# A nanobody against the VETF small subunit

The target is the putative early transcription factor 70 kDa subunit (VETF small subunit) from Clostridium, possibly a single domain of it.

Target sequence: MGKFNSVKRKIYFKIYKRRENTNITKIIKNSMYVKQNINNESVIGYIKFINEIDIPSRNLCKNIIIETYKEIKKNINVKDSIKSDLRILLECKGVSFIY

Starting nanobody: ELQLVESGGGLVQAGGSLTVSCAASFFNLEYFRVGWSRQAPGKERELVAGIRSKNRTYYADTVKGRFTISRDNAKNTLYLQMNSLKPEDTAMYYCAVVQRPYGQRRDEYYWGQGTQVTVSG

In silico complex, binder last:
Amino acid sequence: MGKFNSVKRKIYFKIYKRRENTNITKIIKNSMYVKQNINNESVIGYIKFINEIDIPSRNLCKNIIIETYKEIKKNINVKDSIKSDLRILLECKGVSFIY
Amino acid sequence: ELQLVESGGGLVQAGGSLTVSCAASFFNLEYFRVGWSRQAPGKERELVAGIRSKNRTYYADTVKGRFTISRDNAKNTLYLQMNSLKPEDTAMYYCAVVQRPYGQRRDEYYWGQGTQVTVSG
Repeated sequence: MGKFNSVKRKIYFKIYKRRENTNITKIIKNSMYVKQNINNESVIGYIKFINEIDIPSRNLCKNIIIETYKEIKKNINVKDSIKSDLRILLECKGVSFIY
Repeated sequence: ELQLVESGGGLVQAGGSLTVSCAASFFNLEYFRVGWSRQAPGKERELVAGIRSKNRTYYADTVKGRFTISRDNAKNTLYLQMNSLKPEDTAMYYCAVVQRPYGQRRDEYYWGQGTQVTVSG
């Protein structure tokens, strides 16, 4: 009895944890990727990623996104209009900034 | 600043067609979840159509098959083509940016002044 319940609970917990971990992992991977090669195209890709993802209610996720935006903002190779698009999107997502 | 300006509303007879437009300024519509909401007198505002960055669309059951949402990225403009209009479609139509803020369960809407669509007959 306990072995069957434990296996069913492990499978259910795996599916639930996989979904949350997937979004956390995606945020980490996409944020690392754009920071390694900051340009117009990579930042547009990041904007499209942020637009489609539900951000987990975790300070880690919020902080990674804020740090990534700060690095993008100071990069002179990214058009100001693209920086503004990202800023507006993050404001709509409820991710606060320090200017 | 995010700015949305709706236009193209008017009076149309039942069974007719109308296209409303939404011009966006200071941000690129392509990268955002955008859509059309409507508010009839005495009723709550309802999202009737939406489009995502990958061109995924949403339609409320009450408008499926009659309404088509689209956007022209070169003009930064969102459209709603409304066919087979009914008196029940009479409402103020609002263009909206739709997002679920971090840590919240509800979508939040950022919209313009609206354009009136009136269906008679």

The site is largely helical. The nanobody's CDR1 covers target Ile44, Ile47, Ile88 and Leu89, along with the polar Lys48, Asn51 and Asp85. CDR2 meets target Glu52, and CDR3 lies against target Cys92, Lys93 and the loop from Ile55 to Arg58. Numbering is sequential along each chain and follows no antibody scheme.

All structures and binding effects described here are computed, not measured. Each design is compared with its parent, the best design up to that point.

## The CDR1 aromatics and the CDR3 proline

The Y31T design is predicted to be a weaker binder than the parent. Binder Tyr31 rests against target Ile44, Ile47, Lys48 and Asp85, and its backbone hydrogen-bonds to Asn51. With threonine, no reliable binding geometry emerges, perhaps because so short a side chain cannot span this surface.

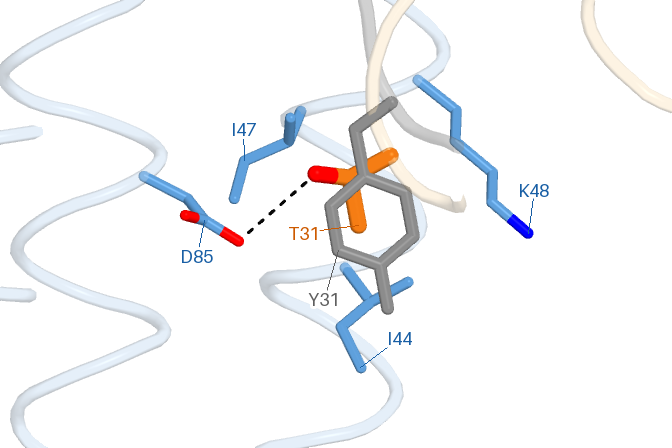
Y31T beside target Ile44, Ile47, Lys48 and Asp85, with the old side chain gray, the new one orange and target residues blue. The close-ups each come from a single predicted structure, whose polar contacts are dashed; the text counts only contacts that most of the models share.

In the modelled complex, F32T binds less favorably than the parent. Binder Phe32 covers target Ile88 and Leu89, a nonpolar patch that a small, polar threonine probably leaves exposed. The variant's own placement is uncertain.

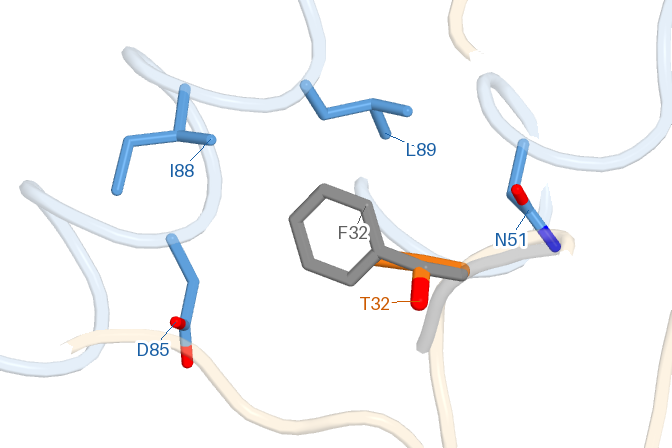
F32T laid onto the parent's pose, with target Asn51, Asp85, Ile88 and Leu89.

The computed verdict on P101L is essentially unchanged binding. Binder Pro101 only grazes target Cys92, Lys93 and Gly94, and leucine finds no lasting contact. The nanobody shifts, bringing its Tyr109 against target Cys92 while its Gln99 loses hydrogen bonds to target Asn51 and Lys93. These changes may offset each other, and proline stays.

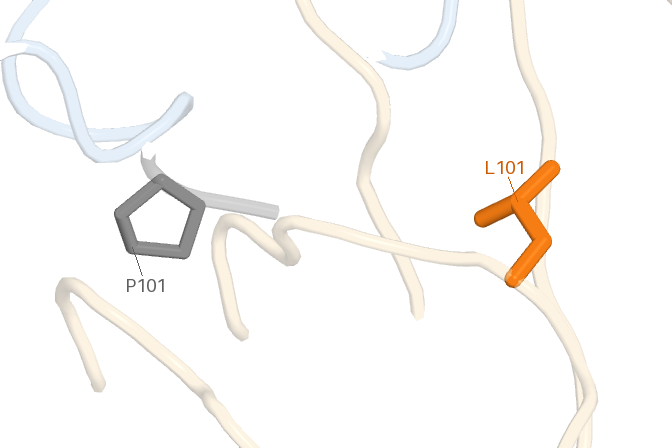
P101L, with the parent laid onto the new pose.

Relative to the parent, Y31I is expected to weaken the interaction. The variant cannot be placed with confidence. Isoleucine is hydrophobic, like target Ile44 and Ile47, so the result suggests that tyrosine's reach or flat shape also matters.

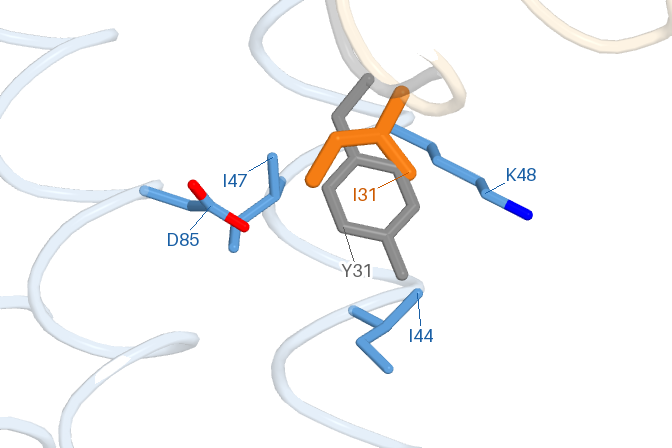
Y31I beside target Ile44, Ile47, Lys48 and Asp85.

## Around target Asp85 and Lys93

N28T amounts to a large predicted upgrade to binding. Binder Asn28 hydrogen-bonds to target Asp85 through its backbone alone. Threonine keeps that bond and adds one from its hydroxyl, a good donor for a carboxylate, which plausibly steadies CDR1. Among other adjustments, the backbone of binder Arg100 gains a hydrogen bond to target Lys93, while binder Ser53 loses one to target Glu52. This design becomes the parent.

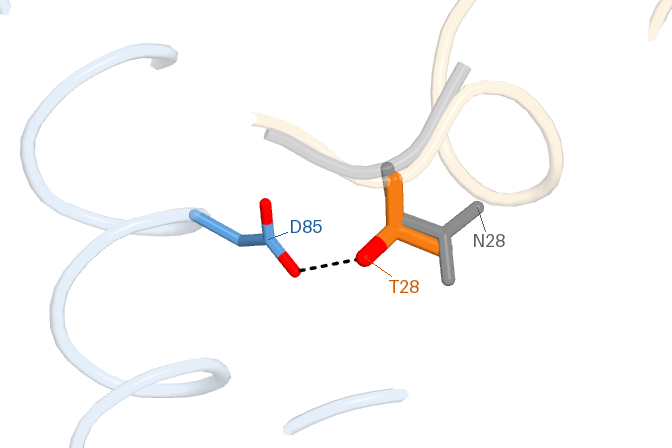
N28T beside target Asp85.

Set against this new parent, P101E is a weaker binder in the prediction. Binder Pro101 now lies against target Lys93, whereas glutamate holds no steady contact despite its complementary charge. The pose moves, and hydrogen bonds from binder Gln99 to target Asn51 and from binder Arg100 to target Lys93 disappear. A nearby opposite charge does not guarantee a salt bridge.

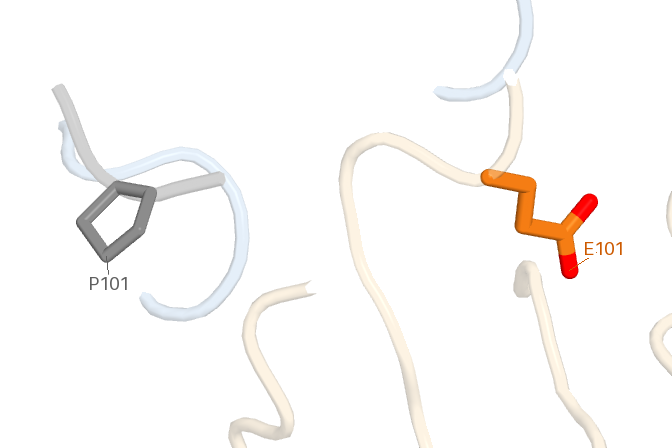
P101E, with the parent superimposed on the new pose.

When modelled with the target, T28I binds far less favorably than the parent and has no dependable pose. Isoleucine is branched like threonine but is bulkier and lacks the hydroxyl, which supports the inference that the side-chain hydrogen bond to target Asp85 matters.

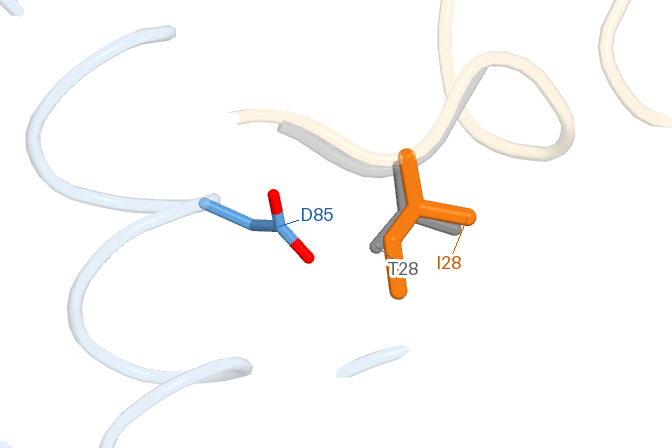
T28I laid onto the parent's pose, with target Asp85.

## CDR1 and the helical face

For Y31M, the prediction is reduced binding. Methionine keeps the backbone hydrogen bond to target Asn51 and the contact with Ile44, but loses tyrosine's packing against Lys48. A broad ring seems to bridge these target residues better than either a flexible or a branched chain.

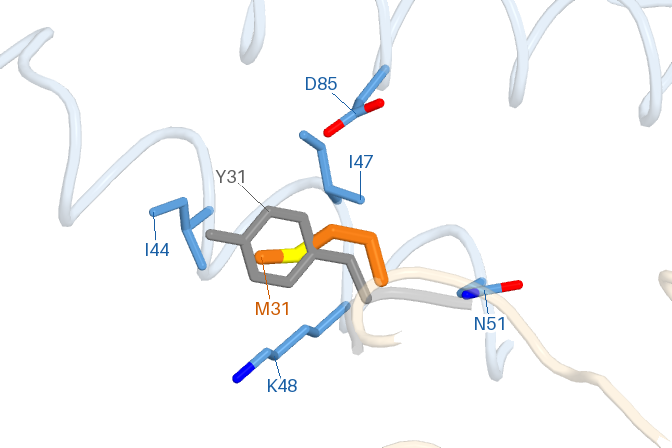
Y31M among target Ile44, Ile47, Lys48, Asn51 and Asp85.

Compared with the parent, F26D makes the computed interaction weaker. Both side chains merely brush target Ser84, Asp85 and Ile88, so direct contacts do not explain the result. The effect may be indirect, since binder Phe32, Arg52 and Ser53 each lose some packing, although other contacts form.

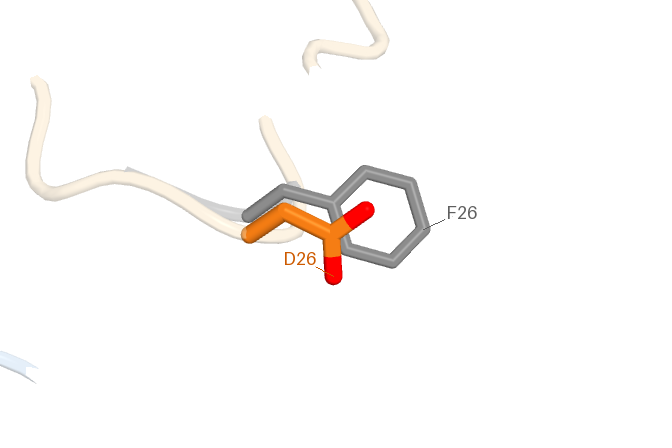
Close-up of the binder's F26D mutation.

F32W is a predicted downgrade. In the parent, Phe32 lies against target Asp85, Ile88 and Leu89. Tryptophan keeps the latter two and reaches target Asn51 and Cys92, while binder Tyr110 loses its hydrogen bond to the Cys92 backbone. The larger ring touches more of the target but apparently fits less well.

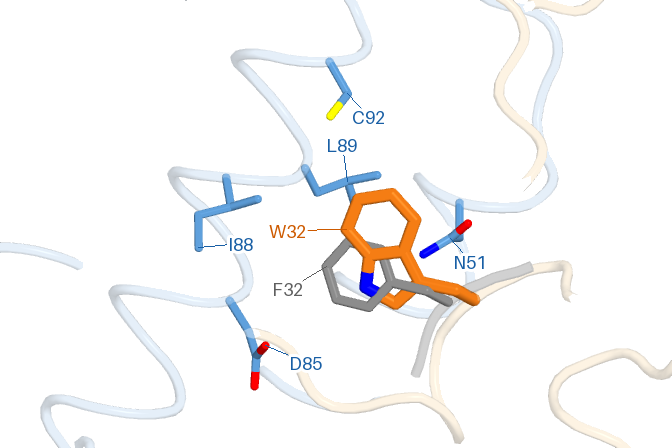
F32W among target Asn51, Asp85, Ile88, Leu89 and Cys92.

The F32L design is expected to be a far weaker binder than the parent, and its position on the target is unresolved. Leucine is nonpolar, yet does not replace phenylalanine over target Ile88 and Leu89. Together with threonine and tryptophan, it points to a need for a particular size and shape.

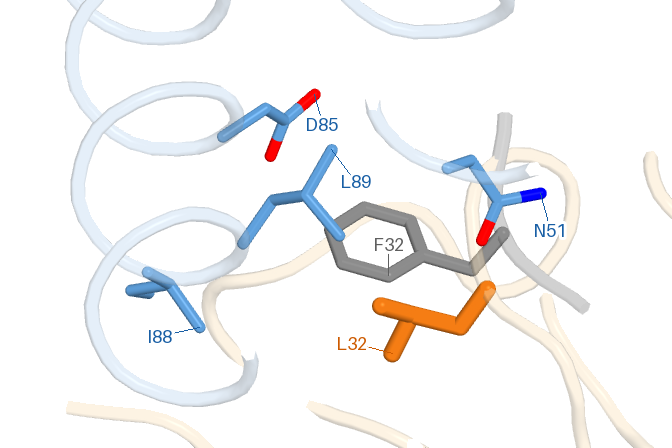
F32L beside target Asn51, Asp85, Ile88 and Leu89.

## The CDR3 and CDR2 contacts

In the computed complex, R100N binds less favorably than the parent. Binder Arg100 forms a salt bridge with target Asp54 and a backbone hydrogen bond to Lys93. Asparagine keeps neither, and the nanobody shifts. Arginine's length and charge probably help tether CDR3 to the target loop.

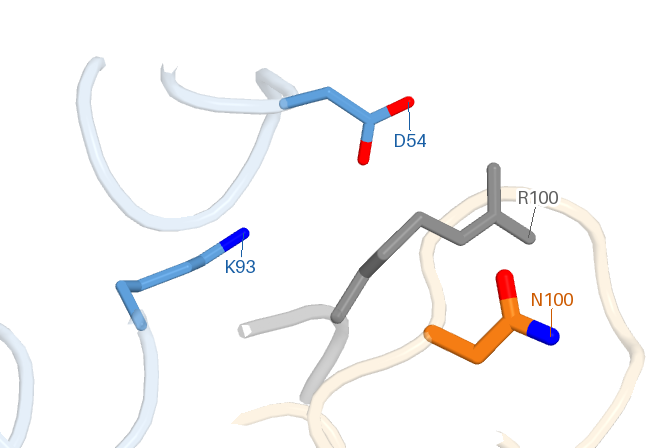
R100N with target Asp54 and Lys93.

The predicted verdict on S53W is little change in binding. Tryptophan leans on target Lys48 as serine does, and its extra bulk finds no new partner. The position appears to have room to spare, and the mutation is not kept.

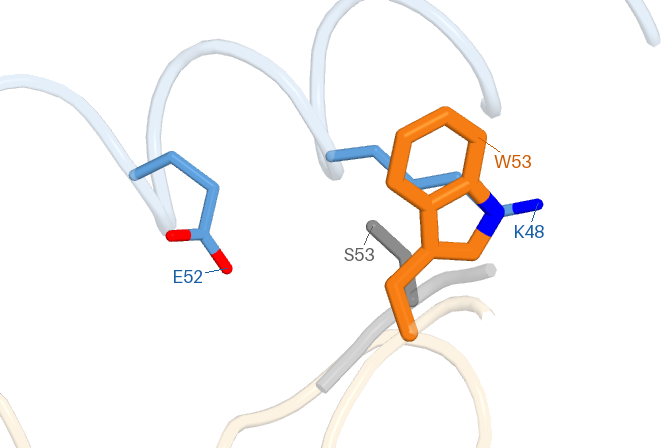
S53W beside target Lys48 and Glu52.

Y110T leaves the modelled interaction about as strong as the parent's. Binder Tyr110 touches target Cys92 and hydrogen-bonds to its backbone, and threonine gives up both contacts. Gains elsewhere, including binder Leu2 against target Ile88, may compensate.

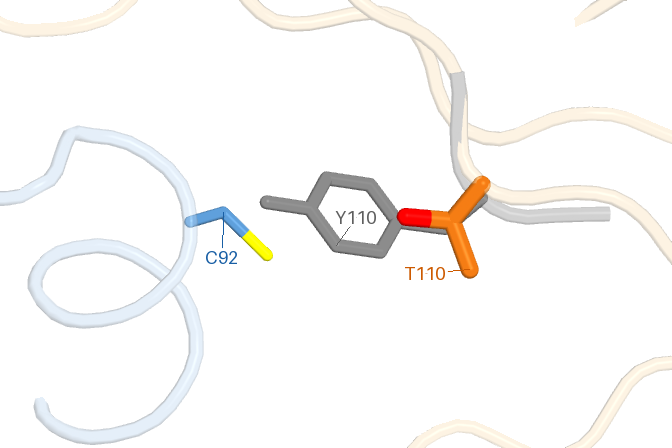
Y110T beside target Cys92.

Y110Q can be regarded as neutral for predicted binding. Glutamine only skims target Cys92, and binder Gln99 loses its hold on target Lys93. Tyrosine's contacts here seem to contribute little, but neither replacement is carried forward.

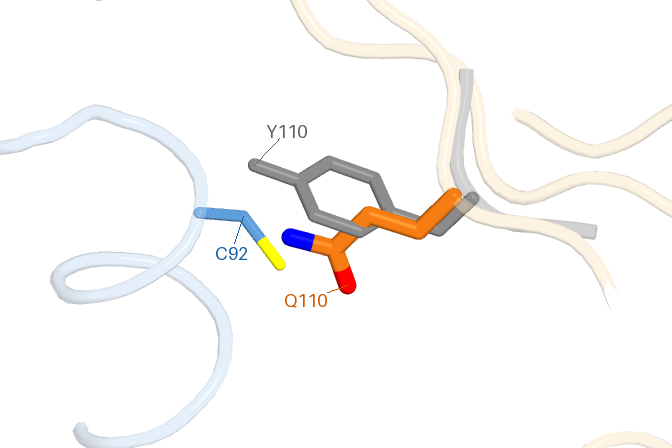
Y110Q beside target Cys92.

## Around target Glu52 and Cys92

The S53T design is predicted to be a stronger binder than the parent. Where serine touches only target Lys48, threonine also fits against Asn51 and Glu52, and hydrogen-bonds to Glu52 through both backbone and side chain. Its added methyl group may fill space while orienting the hydroxyl, a combination that neither serine nor tryptophan offers. This design becomes the parent.

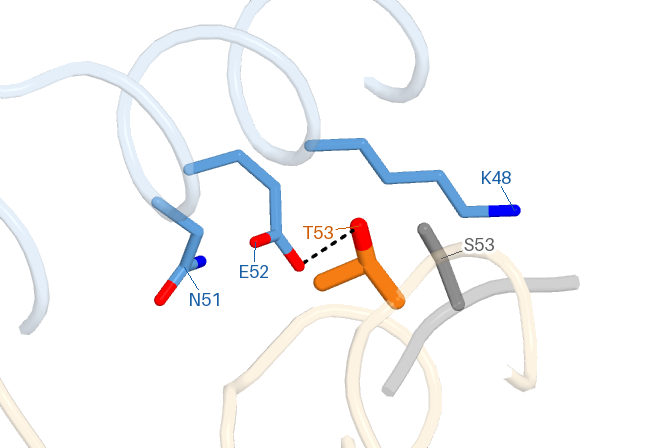
S53T with target Lys48, Asn51 and Glu52.

Modelled in the complex, Y110V binds about as favorably as the parent. Valine loses tyrosine's packing against target Cys92, again suggesting that this contact is dispensable. Tyrosine stays.

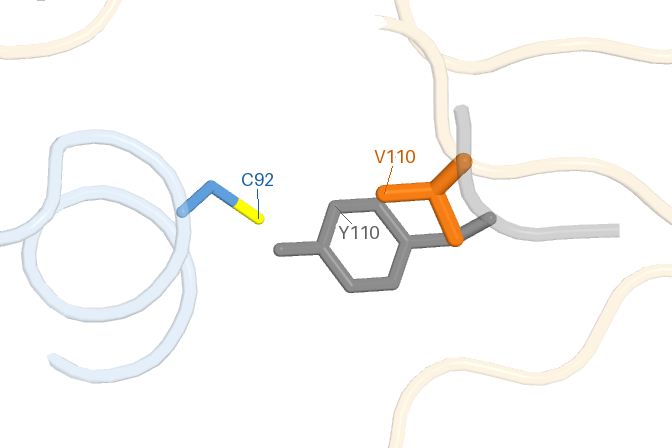
Y110V beside target Cys92.

For R33S, the computed verdict is greatly reduced binding. Binder Arg33 lies against target Glu52, whereas serine hydrogen-bonds to target Asn51. Binder Thr53 also loses its packing on Glu52, and binder Arg100 its links to target Asp54 and Lys93. The new bonds apparently cannot replace a long, positive side chain near these acidic residues.

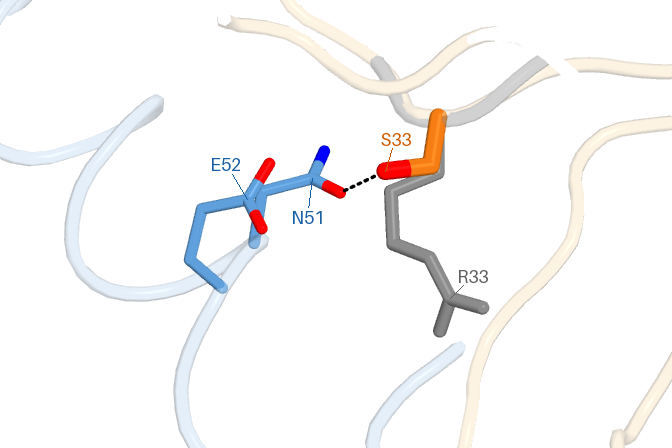
R33S beside target Asn51 and Glu52.

## The assembled interface

The best design in the series is N28T/S53T. It is predicted to bind far better than the starting nanobody, with moderate confidence in the modelled interface.

Final sequence: ELQLVESGGGLVQAGGSLTVSCAASFFTLEYFRVGWSRQAPGKERELVAGIRTKNRTYYADTVKGRFTISRDNAKNTLYLQMNSLKPEDTAMYYCAVVQRPYGQRRDEYYWGQGTQVTVSG

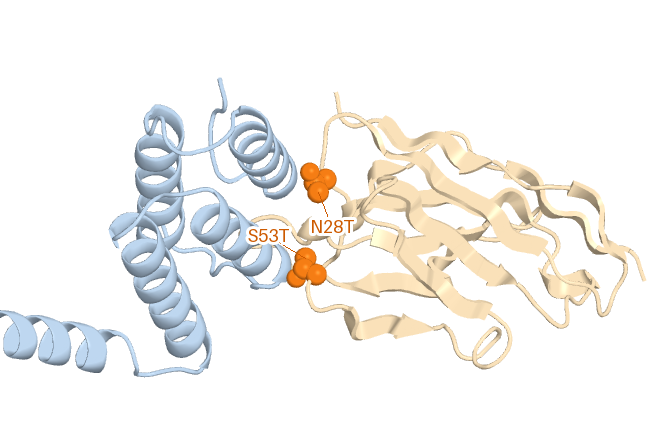
The whole final complex, with the target pale blue, the binder pale orange and the N28T/S53T side chains as orange spheres.

The predictions favor small hydroxyl-bearing side chains facing the target's helical carboxylates: binder Thr28 at Asp85, and binder Thr53 at Glu52. They also favor rings of suitable size, with binder Tyr31 across target Ile44 and Lys48, and binder Phe32 over target Ile88 and Leu89. Arginine is preferred at binder positions 33 and 100, beside target Glu52 and Asp54. Binder Glu30, Arg52, Gln99 and Tyr102 add salt bridges, hydrogen bonds and packing, though no mutation tests them.

Binder position 110 tolerates several smaller residues. The predictions disfavor isoleucine at 28, acidic residues at 26 or 101, short neutral replacements for Arg33 or Arg100, loss of the ring at 31, and either a smaller or a larger side chain at 32.